Scientist: The target is a bacterial plasmid stabilization system protein, with this sequence: MKITYTPQAIEDLQRLREFIEIKNPAAAKQIAQQLLMAINRLKTFPQIGLPVREAPTSEYLRDLFINKYTIRYLLKDNNIYILRLWHDKEDRK

The starting nanobody, numbered sequentially along its chain, is: QVQLQESGGGLVQAGGSLRLSCAASGSVSSIEGMTWYRQAPGKQREWVATMYPLGVPFYASSVEGRFTLSRDNAKNTVYLQMNSLKPEDTAVYYCNLFSRSRNYWGQGTQVTVSS

The two are predicted to dock like this:
Amino acid sequence: MKITYTPQAIEDLQRLREFIEIKNPAAAKQIAQQLLMAINRLKTFPQIGLPVREAPTSEYLRDLFINKYTIRYLLKDNNIYILRLWHDKEDRK
Amino acid sequence: QVQLQESGGGLVQAGGSLRLSCAASGSVSSIEGMTWYRQAPGKQREWVATMYPLGVPFYASSVEGRFTLSRDNAKNTVYLQMNSLKPEDTAVYYCNLFSRSRNYWGQGTQVTVSS
């Protein structure tokens, strides 16, 4: 399985790292490692995330929940596309 | 707030072609999918095709090979090229945008294919 990050996912990672470093610099490294480890596990367990029931064709769009973070990815063929990452307090109506 | 504008519907003879457009405007942040649905009179709304980020398209089996999605990222617009049209393709076609777990819907555009 190949993992590809969208430009928005890369920006999301940078935003999350900066936000955490301002509040708790020591924790920022540990949280980044946890997120990267969770993403790497998708190579072995690509369907471990939950289907995004609200989405069209939800069979391929999934959310992986890690602590208070969500990683949204698309699974197609032998590819995993990391689309977005966010903290649960960022997801507002 | 997101607003969707469909266009390109109309009347066409069987075997003909049409190109539908769906333009997204407003506070569009991080589009996670743009989808075409269609609904014929007296039938349930039917999924037609979805364009995911990085240009990854999915098609319903009933239209695969005849319909093609494309996207103009600069205009936040998705196009549905419909070739080899059949009377069974007659329907109102609706555009949907999925972002941050929310669905946004257009008003629809009528496609009528005459025999």

Colleague: All structures and binding outcomes here are predictions from modeled complexes, not measurements.

Scientist: What does Pro53→Asp do in the binder's CDR2?

Colleague: Predicted affinity stays about the same. Proline rests against target Leu83, whereas aspartate lies against target Arg84 in a shifted pose. Binder Tyr52 gains contacts, but Ser30, Glu32 and Leu54 lose some, so the changes may cancel. The starting design remains the reference.

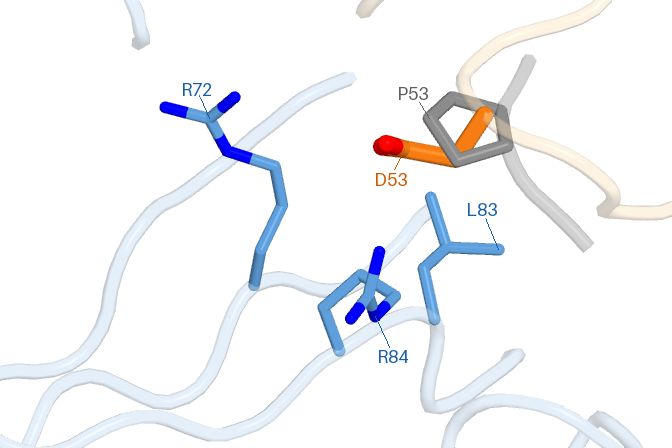
Pro53→Asp near target Leu83 and Arg84, with the old binder overlaid on the new pose, the old side chain gray, the new one orange and target residues blue. Here and below, any dashes link polar atoms that lie close in one sampled model; the text follows the consensus of the predictions, so the two can differ.

Scientist: And Ser101→Gly, in CDR3?

Colleague: That is a large predicted loss. The serine hydrogen-bonds to target Arg72, and with glycine the model cannot place the binder reliably. Removing the hydroxyl and loosening the loop could both contribute.

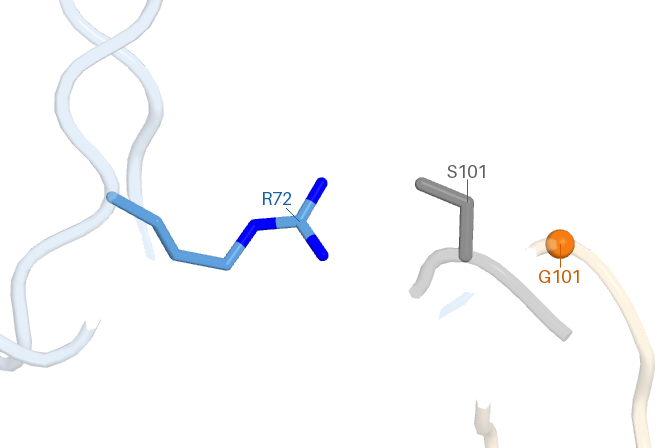
Ser101→Gly overlaid on the reference pose, near target Arg72.

Scientist: How does Val56→Ile fare in CDR2?

Colleague: It is expected to enhance affinity greatly, and it becomes the reference. Valine sits against target Leu74 and Tyr81; isoleucine keeps both and also reaches Lys76. Its extra carbon probably fills this largely nonpolar patch better. Binder Tyr52 also picks up target Leu61, and binder Arg100 meets target Trp86.

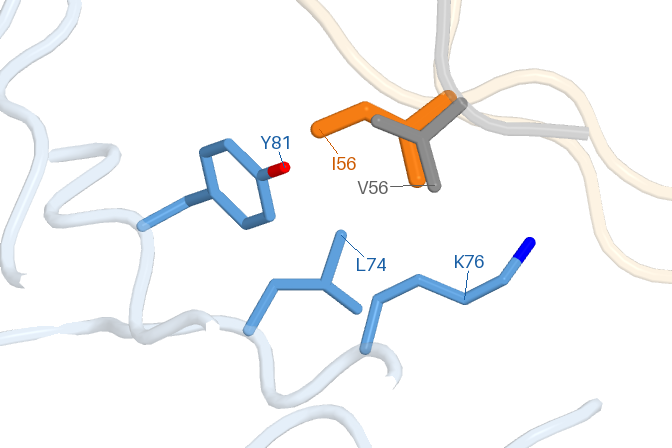
Val56→Ile with target Leu74, Lys76 and Tyr81.

Scientist: What about Ser30→Gly in CDR1?

Colleague: This candidate is superior by the score and takes over as the reference. In the previous one, serine only grazes target Arg84. Glycine hydrogen-bonds through its backbone to target Gln8 and Arg84, perhaps because having no side chain lets the loop approach more closely. Binder Phe98 does lose touch with target Val52.

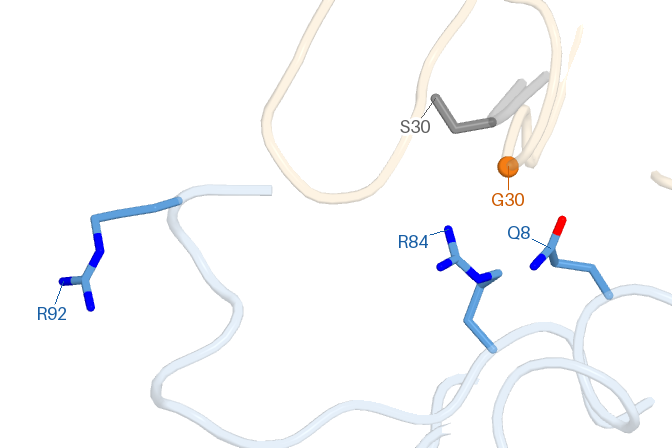
Ser30→Gly with target Gln8, Arg84 and Arg92.

Scientist: Suppose the binder takes Leu54→Val in CDR2.

Colleague: It is much less likely to bind, by the model. Leucine spans target Thr6 and Tyr81, while the shorter valine reaches only Tyr81. Binder Pro53 and Ile56 also lose contact with target Leu83 and Leu74, respectively, and the backbone hydrogen bond from binder Pro57 to target Lys76 goes. Leucine seems to help seat the whole loop.

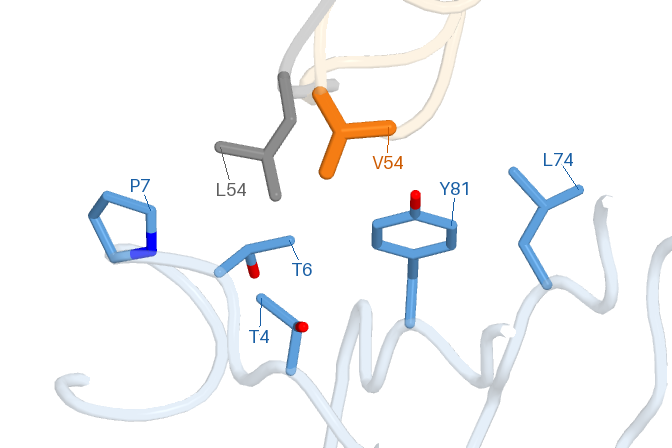
Leu54→Val with target Thr6, Leu74 and Tyr81.

Scientist: What comes of Ser29→Ala in CDR1?

Colleague: There is no real predicted change. Serine just brushes target Gln8 and alanine makes no lasting contact, so the hydroxyl appears dispensable. Binder Arg100 also ends up near the similarly charged target Arg92, at no evident cost.

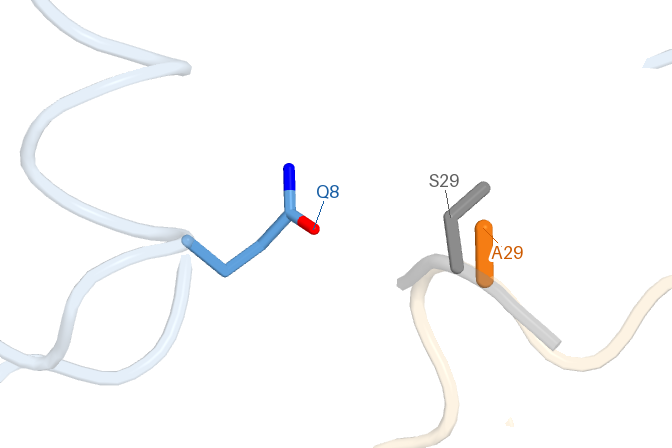
Ser29→Ala beside target Gln8.

Scientist: And a ring there, with Ser29→His?

Colleague: By the score, it is level with the reference. Histidine gives up the faint contact with target Gln8 and finds no stable partner, so its bulk is apparently tolerated but unused.

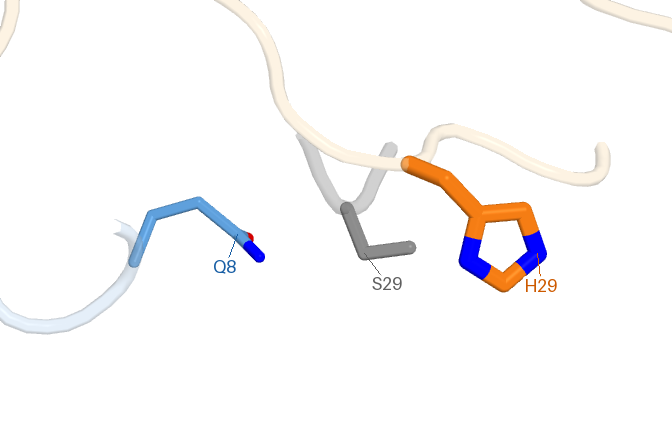
Ser29→His beside target Gln8.

Scientist: What happens with Tyr52→Phe in CDR2?

Colleague: The mutation is expected to reduce affinity sharply. Tyrosine hydrogen-bonds to target Thr57 and lies against target Leu61 and Leu74. Phenylalanine keeps the ring, yet yields no dependable binding pose. Since only the hydroxyl is missing, its hydrogen bond probably helps fix the binder's position.

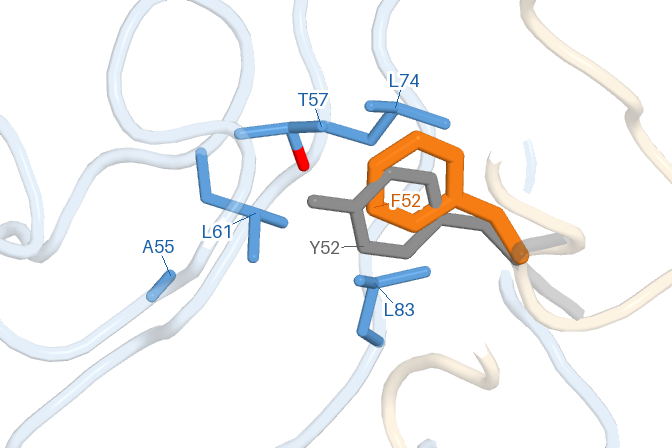
Tyr52→Phe with target Thr57, Leu61 and Leu74.

Scientist: Back in CDR1, what does Ser29→Thr give?

Colleague: Neither a predicted gain nor a loss. Threonine keeps a hydroxyl and adds a methyl group, but holds no consistent contact, even with target Gln8, which serine skims.

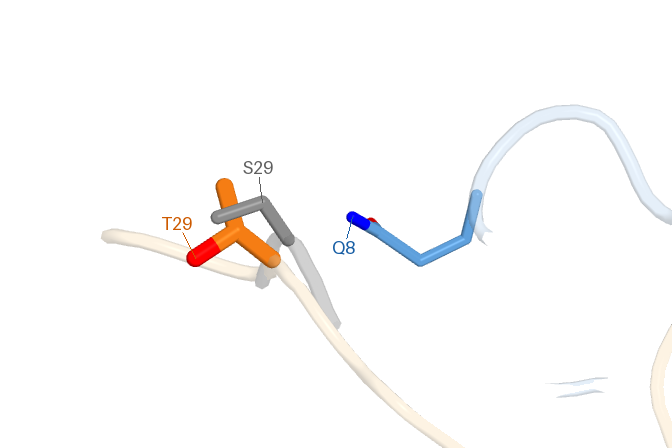
Ser29→Thr beside target Gln8.

Scientist: How about Arg102→Tyr in CDR3?

Colleague: It is about as likely to bind as the reference, by the model. Arginine has only a glancing contact with target Lys93, and tyrosine settles against nothing. Binder Phe98 gains a contact with target Pro56, without noticeable benefit.

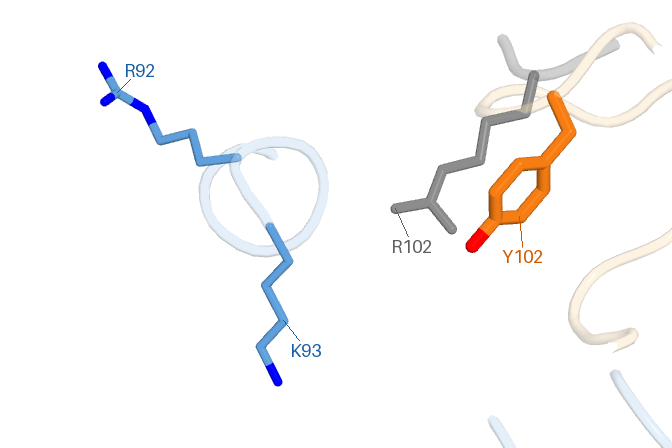
Arg102→Tyr near target Arg92 and Lys93.

Scientist: What is the outcome for Tyr52→Gly?

Colleague: A heavy predicted loss, with no convincing placement of the binder. Glycine removes both the group that bonds to target Thr57 and the ring that covers target Leu61 and Leu74. Taken with phenylalanine, this suggests the site needs the complete tyrosine.

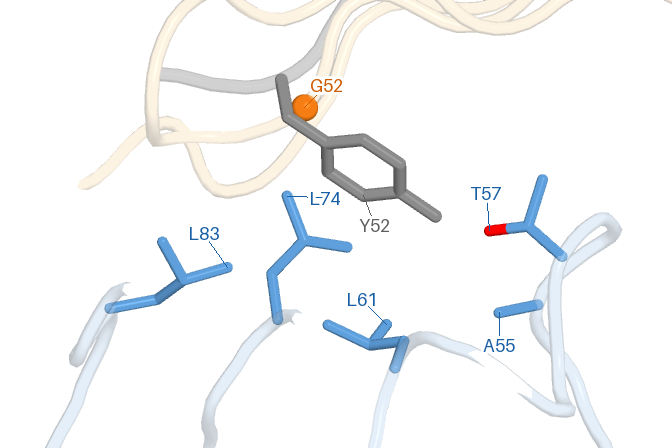
Tyr52→Gly overlaid on the reference pose, with target Thr57, Leu61 and Leu74.

Scientist: And Gly30→Arg in CDR1?

Colleague: That candidate is inferior by the score. Arginine forms a salt bridge with target Glu11, but glycine's backbone hydrogen bonds to target Gln8 and Arg84 disappear, and the new positive charge sits near target Arg15 and Arg84. Repulsion and the lost bonds plausibly outweigh the bridge.

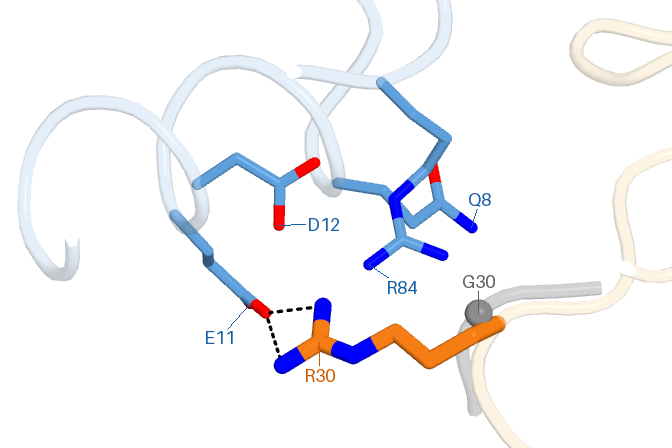
Gly30→Arg with target Gln8, Glu11 and Arg84.

Scientist: Where does Phe58→Arg, in CDR2, leave the binder?

Colleague: Far less likely to bind, by the model, which settles on no clear pose. Phenylalanine nestles among target Thr57, Tyr60, Leu74 and Lys76. A flexible, charged arginine is probably a poor substitute for that flat, nonpolar ring, especially beside a lysine.

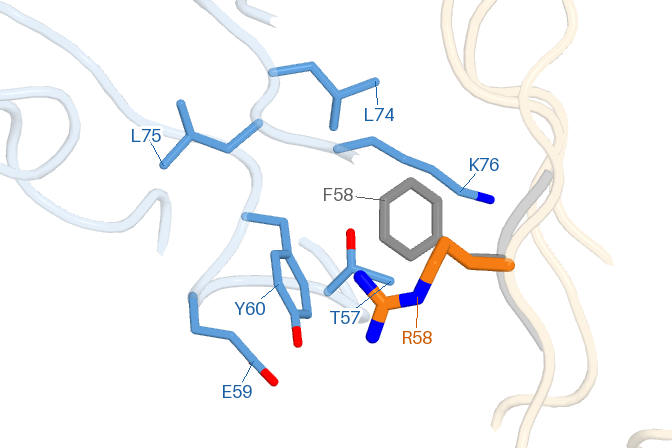
Phe58→Arg overlaid on the reference pose, with target Thr57, Tyr60, Leu74 and Lys76.

Scientist: What does Glu32→Arg do in CDR1?

Colleague: It is expected to reduce affinity substantially. Glutamate makes salt bridges with target Arg72 and Arg84, and with arginine the complex has no trustworthy arrangement. Reversing the charge likely turns attraction to those arginines into repulsion.

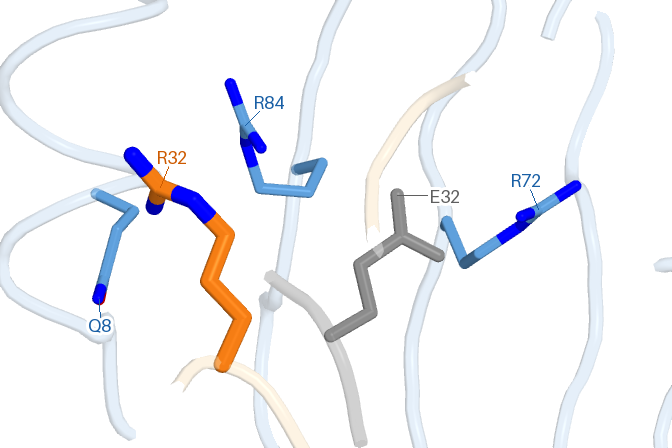
Glu32→Arg with target Arg72 and Arg84.

Scientist: And Phe98→Ala in CDR3?

Colleague: It is far inferior by the score, and the binder's placement becomes uncertain. The contacts don't explain this, since Phe98 has no persistent target partner in the reference. The ring might support the shape of CDR3, but that is conjecture.

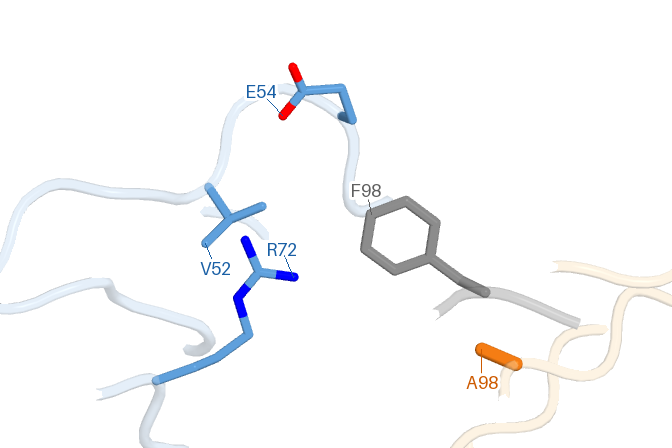
Phe98→Ala overlaid on the reference pose, near target Val52, Glu54 and Arg72.

Scientist: What about Arg102→Asn?

Colleague: Expected affinity is essentially unchanged. Asparagine drops the light touch on target Lys93, and binder Gly30 loses its backbone bond to target Arg84. As with tyrosine, replacing this arginine seems to matter little.

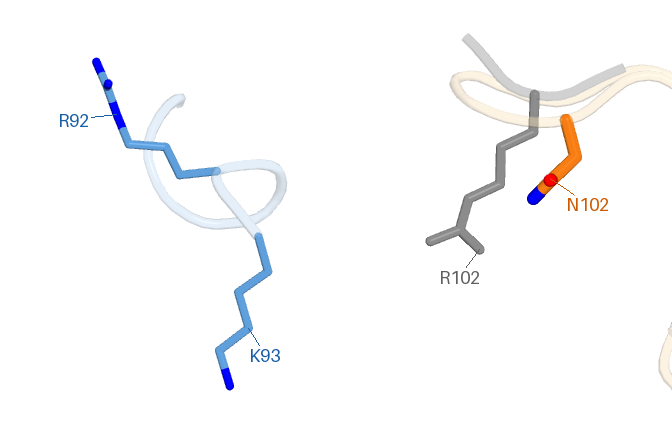
Arg102→Asn near target Arg92 and Lys93.

Scientist: How does Ser29→Lys compare?

Colleague: It ties with the reference by the score. Lysine trades the marginal contact with target Gln8 for a salt bridge to target Glu11. Such a bridge may be worth little at the interface's edge, where water competes for both charges.

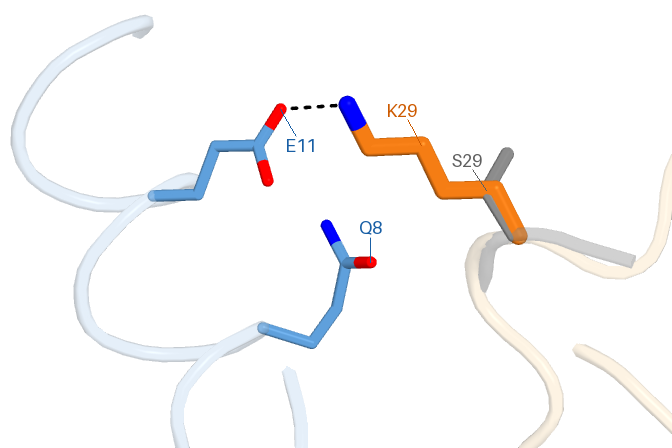
Ser29→Lys with target Gln8 and Glu11.

Scientist: And Glu32→Asp?

Colleague: That is a predicted gain, and it becomes the reference. Aspartate keeps both salt bridges, to target Arg72 and Arg84, with a side chain one carbon shorter. Binder Ser99 now hydrogen-bonds to target Arg84, the backbone of binder Ser101 bonds to target Asp91, and binder Phe98 meets target Ala55, though binder Gly30 loses its bond to target Gln8. The shorter acid may let CDR3 settle closer.

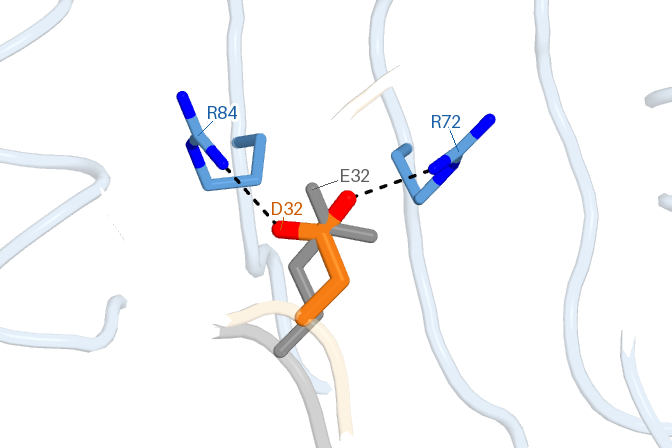
Glu32→Asp with target Arg72 and Arg84.

Scientist: Which design comes out best overall?

Colleague: The one carrying Val56→Ile, Ser30→Gly and Glu32→Asp. It is far superior to the start by the score, and its interface is modeled with confidence. Its sequence is: QVQLQESGGGLVQAGGSLRLSCAASGSVSGIDGMTWYRQAPGKQREWVATMYPLGIPFYASSVEGRFTLSRDNAKNTVYLQMNSLKPEDTAVYYCNLFSRSRNYWGQGTQVTVSS

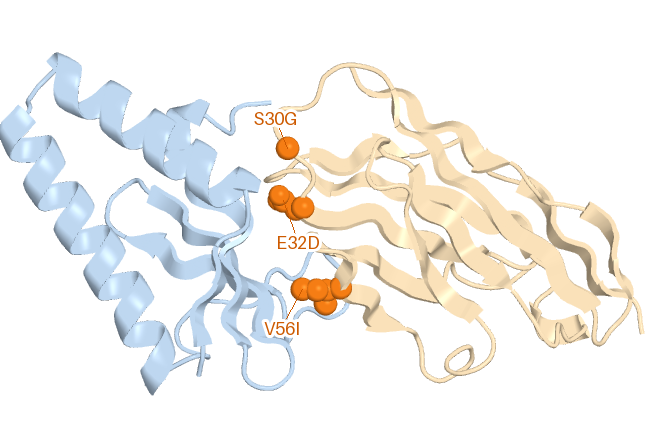
The whole final complex, with the target pale blue, the binder pale orange and side chains that differ from the start as orange spheres.

Scientist: So what does this target want from a binder?

Colleague: The predictions favor a CDR2 that closely covers the target's strand residues around Leu61, Leu74, Lys76 and Tyr81. That means binder Leu54 and Ile56, each preferred over the smaller valine, the aromatic Phe58, and Tyr52 with its hydroxyl available for target Thr57.

In CDR1, they favor an acid at position 32, aspartate over glutamate, to pair with target Arg72 and Arg84, along with glycine at 30. In CDR3, they favor keeping Phe98 and Ser101, which in the final design meet target Ala55 and Leu61, and Asp91 and Lys93, respectively. Binder positions 29 and 102 tolerate every replacement tried, and 53 accepts aspartate, all without predicted benefit.

They argue against arginine at binder positions 30, 32 and 58, where it approaches the target's own positive charges, and against trimming the side chains at 52, 54, 98 and 101.